Researcher: The target is an XRE family transcriptional regulator from Herpetosiphon.

Target sequence: MQHAFAVVLKDLRVSLGISQEELGFKANYHRTYISQLERGLKIPTLTTVFELAHVLKITPAEFIERVQQAFEKALSEEWTR

Starting minibinder: SDEDEEVLGSADRRARIYDLATRAWDAYMRGDNDEFRRLARKLDRRAPDALPYFVEVVSRKRRAQ

Modeller: All structures and binding effects here are computed predictions, not measurements.

Researcher: What does D44T/P48V do to the starting binder?

Modeller: It is expected to make a much weaker binder. Asp44, in binder helix 2, lies against target Thr45 and hydrogen-bonds to Thr47 and the Leu46 backbone, while the binder's loop residue Pro48 only grazes the target. The variant cannot be placed reliably. Threonine may be unable to replace those bonds, but either edit could be responsible.

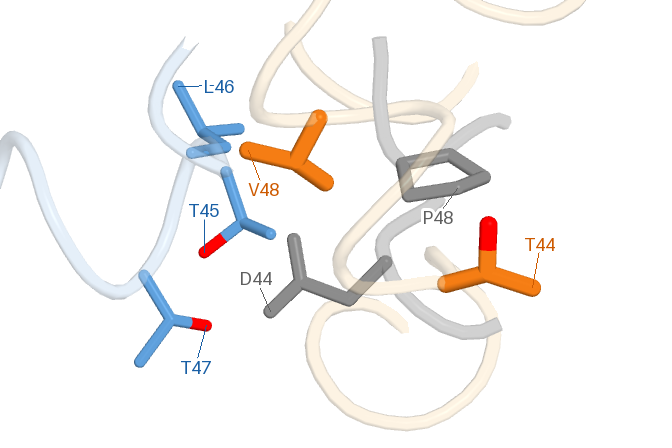
D44T/P48V laid onto the earlier pose, with old side chains gray, new ones orange, and target Thr45, Leu46 and Thr47 blue. These views use one predicted model apiece and draw its polar contacts as dashes; a bond that most other predictions lack is treated as absent in the text.

Researcher: What about G9S, in a binder loop?

Modeller: Predicted binding is about the same. Neither glycine nor serine makes lasting contact with the target, and the starting design remains the current lead.

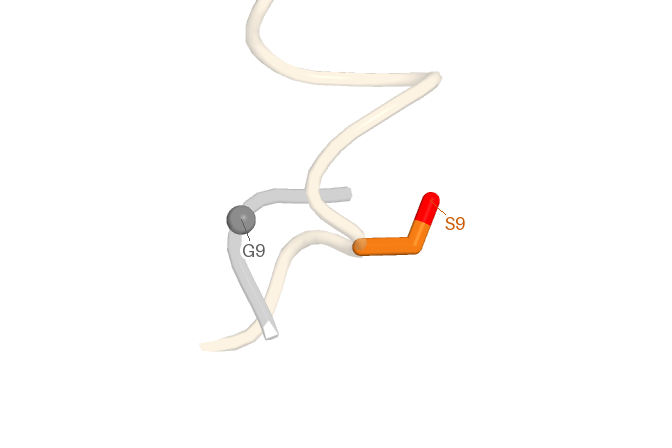
G9S, with the old binder laid onto the new pose and no target residue close enough to draw.

Researcher: And A40I/L51F?

Modeller: This is expected to be a stronger binder, and it becomes the current lead. In helix 3, Phe51 keeps leucine's contacts with target Met1, Pro44 and Val49 and adds Phe5, Leu46 and Val67. In helix 2, Ile40 rests on target Leu46, which alanine only brushes, and binder Leu43 and Asp44 now pack there too. Larger hydrophobic side chains probably fill this nonpolar patch better, though neither edit can be credited alone.

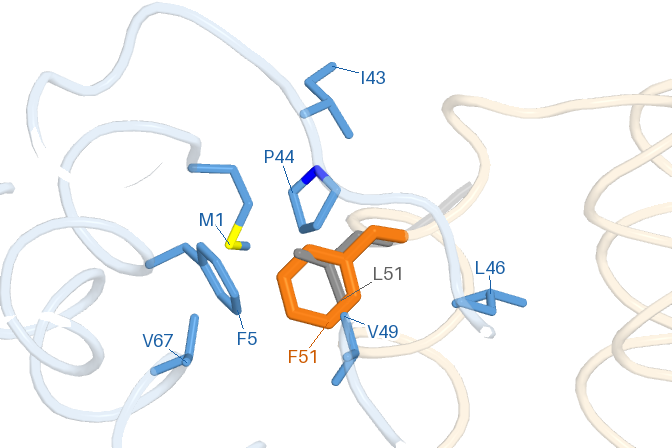
L51F among target Met1, Phe5, Pro44, Leu46, Val49 and Val67.

Researcher: How does R62D fare, in helix 3?

Modeller: A weaker binder is expected. Binder Arg62 forms a salt bridge with target Glu65, whereas aspartate finds no steady partner. Its negative charge may also repel that glutamate.

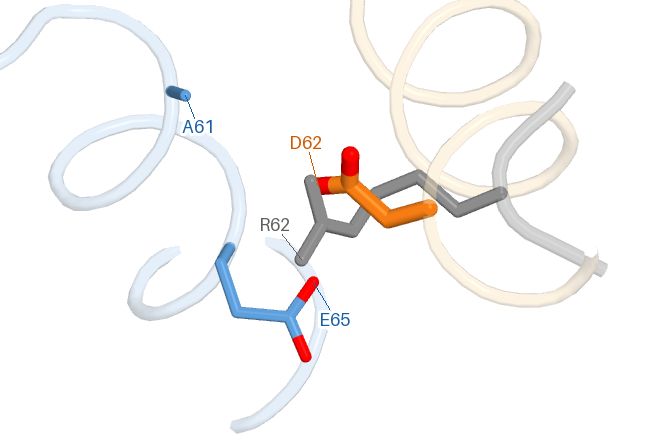
R62D near target Ala61 and Glu65.

Researcher: And R62L at the same position?

Modeller: That is expected to be a much stronger binder, so R62L joins the current lead. Leucine gives up the salt bridge and sits against target Ala61, while target Glu65 gains a salt bridge from binder Arg63 and a hydrogen bond from binder Ser59. The benefit plausibly comes from adding nonpolar contact while neighbors take over the glutamate.

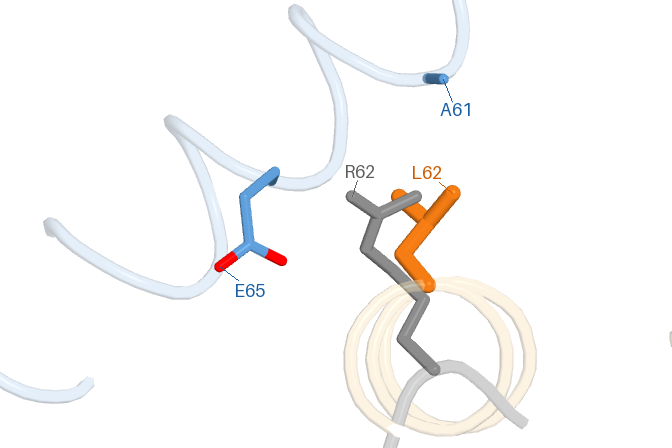
R62L near target Ala61 and Glu65.

Researcher: What happens with F36D, in helix 2?

Modeller: The prediction is a much weaker binder. Binder Phe36 lies against target Phe50, and aspartate loses that contact, probably because a small charged group is a poor partner for an aromatic ring. Binder Ser59 and Arg63 also lose their bonds to target Glu65.

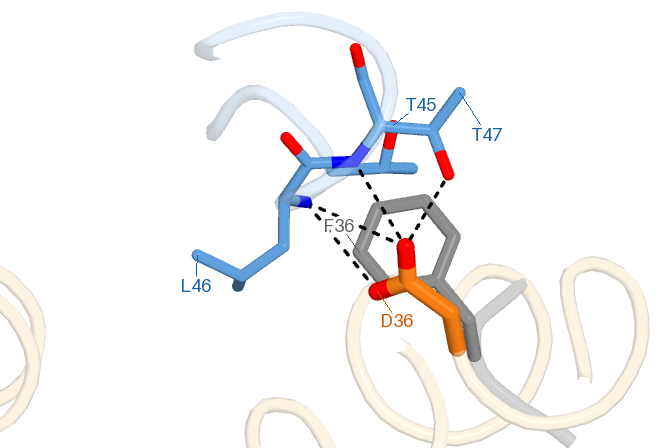
F36D, with the old binder laid onto the new pose and target Thr45, Leu46 and Thr47 drawn.

Researcher: What about F51V/S59M?

Modeller: It is expected to bind much more weakly. Val51 keeps only target Leu46 from the broad patch that phenylalanine covers. Met59 touches target Ile64, Glu65 and Gln68 but lacks serine's hydrogen bond to Glu65. The binder's Arg63 salt bridge also goes, as does its Val55 contact with target Met1. An underfilled patch is a plausible cause, although the edits are not separated.

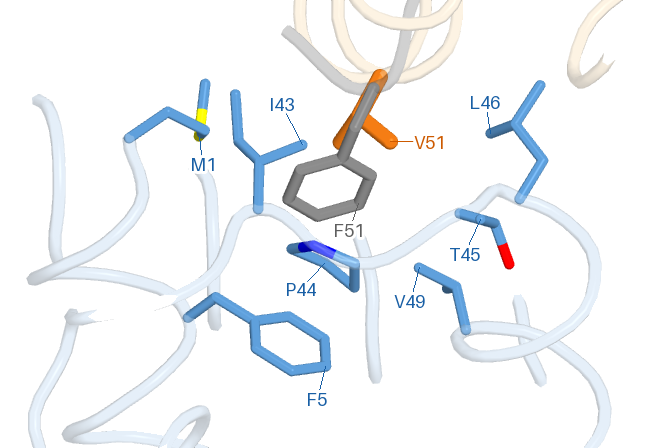
F51V with target Met1, Phe5, Pro44, Leu46 and Val49.

Researcher: How does F36L compare?

Modeller: Expected binding is essentially unchanged, and the current lead keeps Phe36. Leucine still meets target Phe50, now joined by binder Ile40, so an aromatic ring seems optional here. Binder Ser59 loses its hydrogen bond to target Glu65 without an evident net cost.

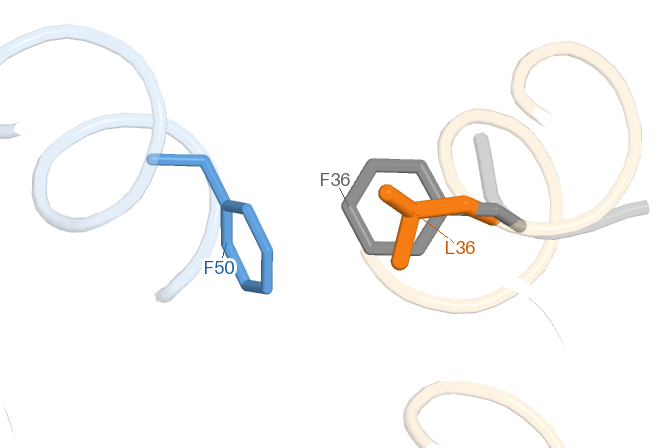
F36L beside target Phe50.

Researcher: And D49N, in the loop before helix 3?

Modeller: This variant is expected to be a weaker binder. Aspartate only skims target Ile43, while asparagine makes fuller contact with it. The edit removes a negative charge, but the contacts do not explain the decline.

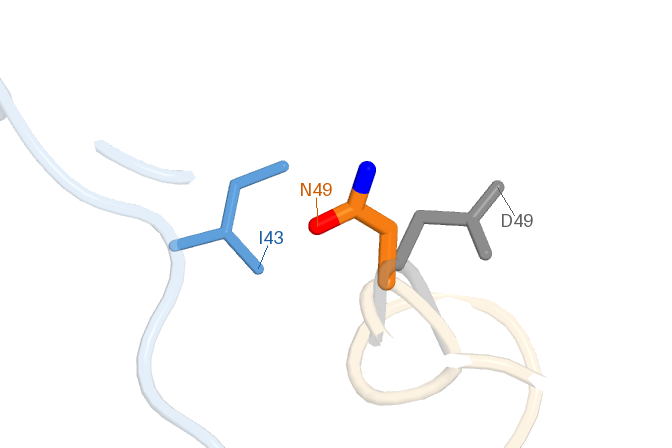
D49N beside target Ile43.

Researcher: What does I40A/S59T do?

Modeller: It gives a weaker binder in the predictions. Ile40 rests against target Leu46 and Thr47, which alanine hardly reaches. Thr59 stays on target Gln68 but loses the hydrogen bond to Glu65. Since F36L also loses that bond and holds level, reduced packing at binder position 40 is a reasonable suspect, though it is not isolated.

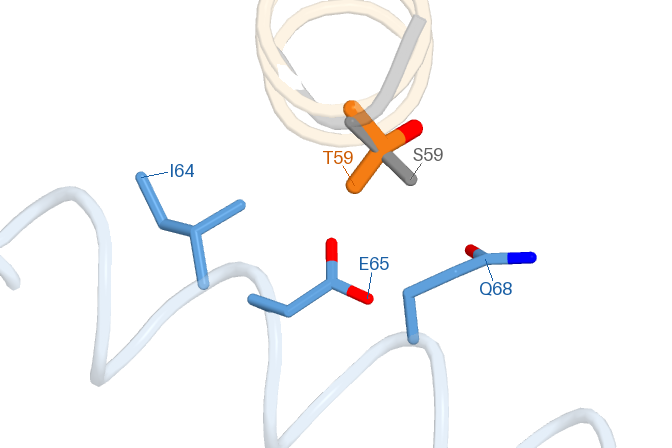
S59T near target Ile64, Glu65 and Gln68.

Researcher: What about R37E/P52A?

Modeller: A much weaker binder is expected. Binder position 37, in helix 2, has no lasting target contact with either charge. In helix 3, Pro52 touches target Met1 and Ala52 does not. Binder Tyr28 also leaves target Phe50, and the binder's Ser59 hydrogen bond disappears. This pair alone cannot show which edit matters.

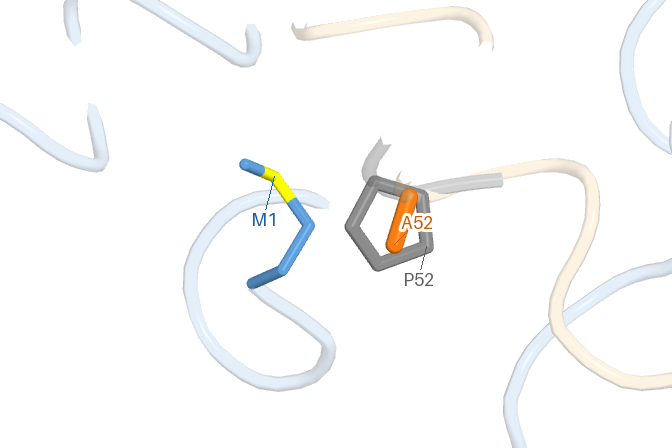
P52A, from the paired edit, near target Met1.

Researcher: How does F36I fare?

Modeller: It is expected to be a weaker binder. Isoleucine keeps contact with target Phe50 and, as with leucine, binder Ile40 joins in and the binder's Ser59 hydrogen bond is lost. Here, however, binder Trp25 also comes away from Phe50. Shape seems to matter alongside hydrophobicity: isoleucine branches closer to the backbone and may disturb the cluster.

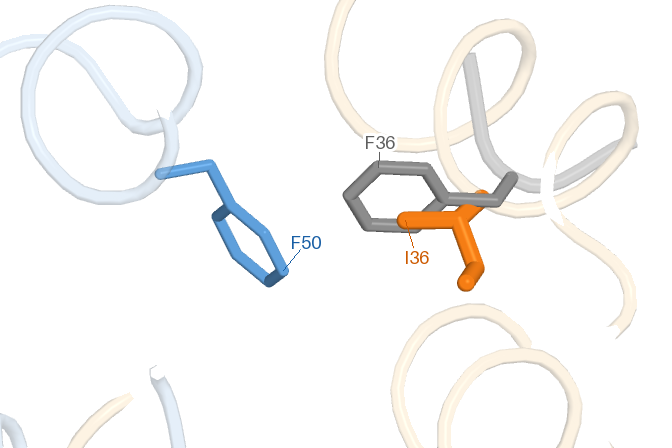
F36I beside target Phe50.

Researcher: And P52A by itself?

Modeller: Predicted binding is much weaker, so this edit is costly even without R37E. Here alanine touches target Met1 just as proline does, so the contacts offer no explanation. Proline's restricted backbone may help set the start of helix 3 and position neighboring binder Phe51.

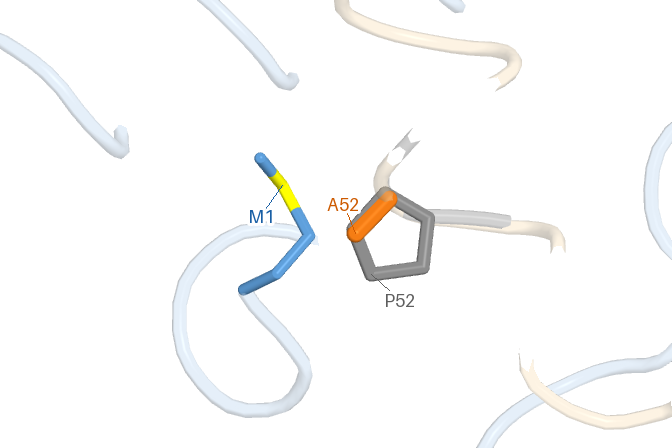
P52A alone, near target Met1.

Researcher: What happens with F36I/F54P?

Modeller: The pair is expected to make a much weaker binder. In the current lead, Phe36 meets target Phe50, and Phe54, in helix 3, spans target Leu46, Phe50 and Ile64. The variant has no dependable bound arrangement. F36I alone costs less, suggesting that proline adds damage, perhaps by removing the ring and breaking the helix's backbone hydrogen bonding.

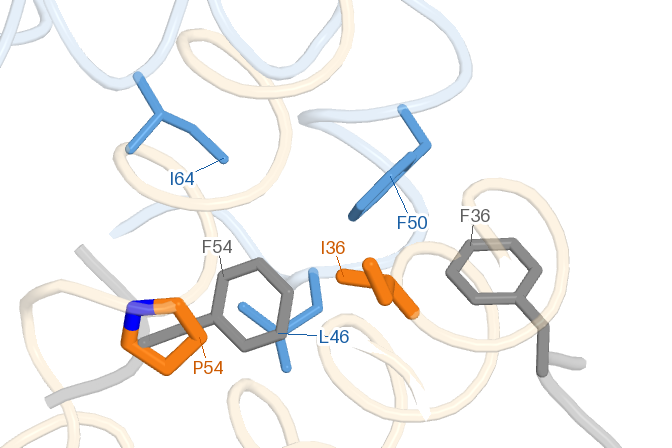
F36I/F54P laid onto the earlier pose, with target Leu46, Phe50 and Ile64.

Researcher: What about V55I, also in helix 3?

Modeller: The expectation is a much weaker binder. Like valine, isoleucine contacts target Met1, Ile64 and Gln68, but the surrounding packing shifts. Binder Trp25 and Tyr28 leave target Phe50, and binder Phe51 leaves target Val67, while Trp25 picks up target Ile64 and binder Ile40 picks up Phe50. The extra bulk may wedge the surfaces out of alignment.

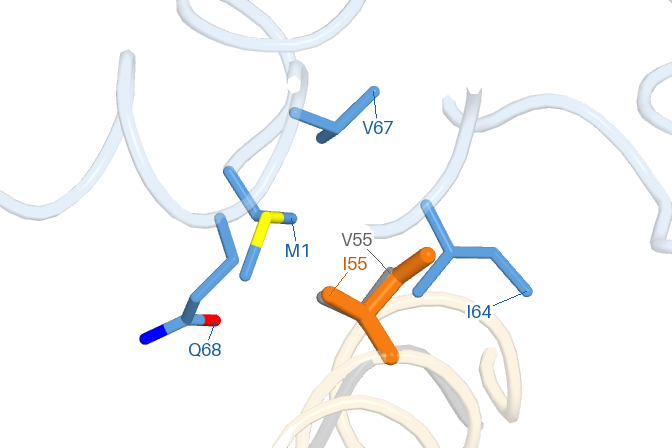
V55I among target Met1, Ile64, Val67 and Gln68.

Researcher: And D49N/S59V?

Modeller: Binding is predicted to stay about level, so neither edit is kept. Asn49 again sits more fully against target Ile43, and Val59 retains target Gln68 without the hydrogen bond to Glu65. Because D49N alone is unfavorable, valine may compensate, though the contacts do not show how.

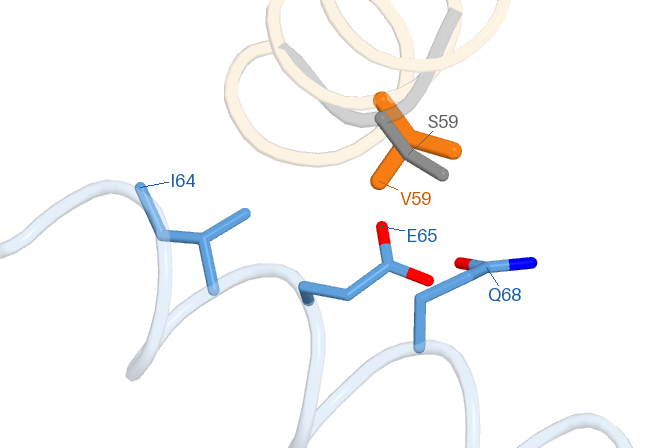
S59V near target Ile64, Glu65 and Gln68.

Researcher: What does F54I do?

Modeller: It is expected to produce a much weaker binder. Isoleucine holds target Leu46 but loses Phe50 and Ile64, and binder Ser59 loses its hydrogen bond. A shorter hydrophobic side chain apparently cannot bridge the surface that the ring spans.

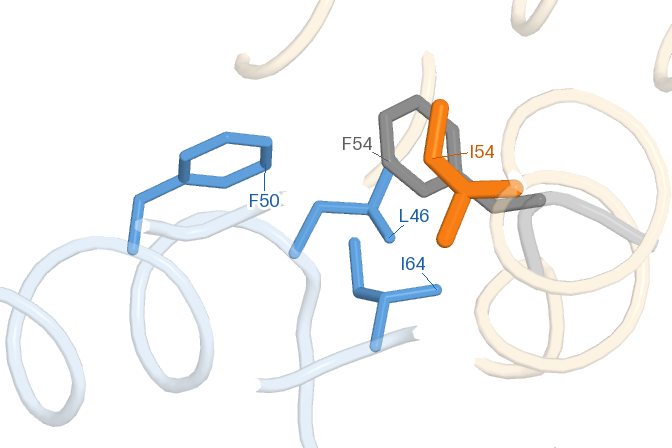
F54I with target Leu46, Phe50 and Ile64.

Researcher: How does V55A compare?

Modeller: This is expected to be a stronger binder, and it becomes the current lead. Alanine only grazes target Met1, Ile64 and Gln68, all of which valine presses against. Taken with V55I, this suggests a tight spot where a small side chain lets the rest of the interface settle. Alanine also favors helices more than valine or isoleucine does.

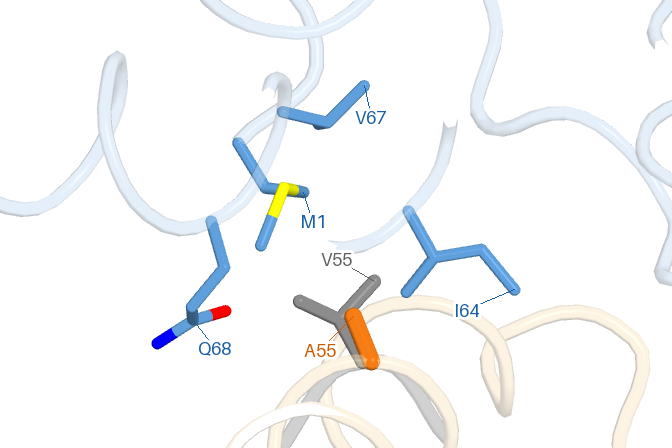
V55A among target Met1, Ile64, Val67 and Gln68.

Researcher: And D44L/F54L?

Modeller: Much weaker binding is predicted, and the current lead stands. The variant cannot be positioned with confidence, so its contacts are unknown. A leucine side chain cannot make binder Asp44's hydrogen bonds to target Thr47 and the Leu46 and Thr47 backbone, and Leu54 may cover target Leu46, Phe50 and Ile64 less well than phenylalanine. Either edit could account for the loss.

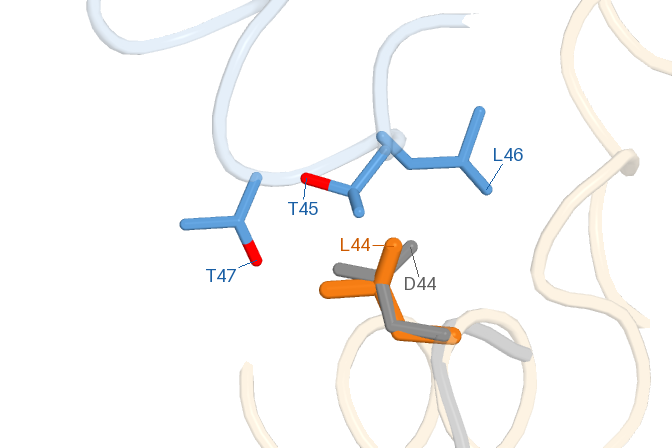
D44L laid onto the earlier pose, with target Thr45, Leu46 and Thr47.

Researcher: Which design is best overall?

Modeller: The one carrying A40I/L51F/V55A/R62L. It has a confidently modelled interface and is expected to be a much stronger binder than the start.

Final sequence: SDEDEEVLGSADRRARIYDLATRAWDAYMRGDNDEFRRLIRKLDRRAPDAFPYFAEVVSRKLRAQ

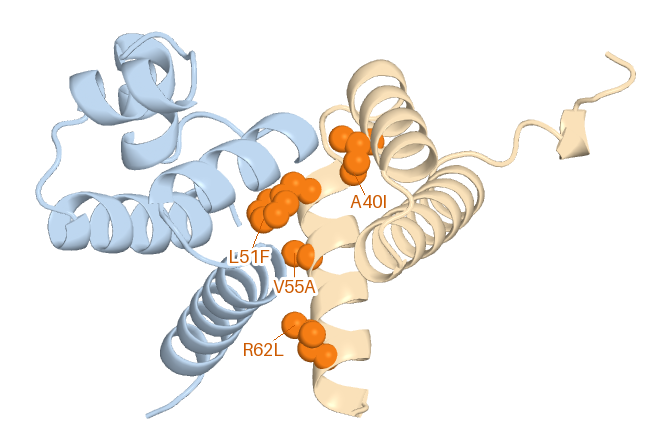
The final complex, with the target pale blue, the binder pale orange and side chains that differ from the start as orange spheres.

Researcher: What does this target want from a binder?

Modeller: The predictions favor a closely fitted hydrophobic face. Large rings suit binder position 51, against the target patch around Met1, Phe5 and Val49, and position 54, across target Leu46, Phe50 and Ile64. Binder Trp25, Tyr28 and either phenylalanine or leucine at 36 surround target Phe50, while binder Ile40 and Leu43 cover target Leu46.

They also favor proline at binder position 52, a small alanine at 55 and leucine at 62, with binder Arg63 pairing with target Glu65 and Glu72. Binder Asp44 looks worth keeping for its hydrogen bonds, though it is never edited alone, whereas the Ser59 bond appears dispensable. On the binder, the predictions argue against aspartate at 36 or 62, isoleucine at 36, 54 or 55, proline at 54, and D49N on its own.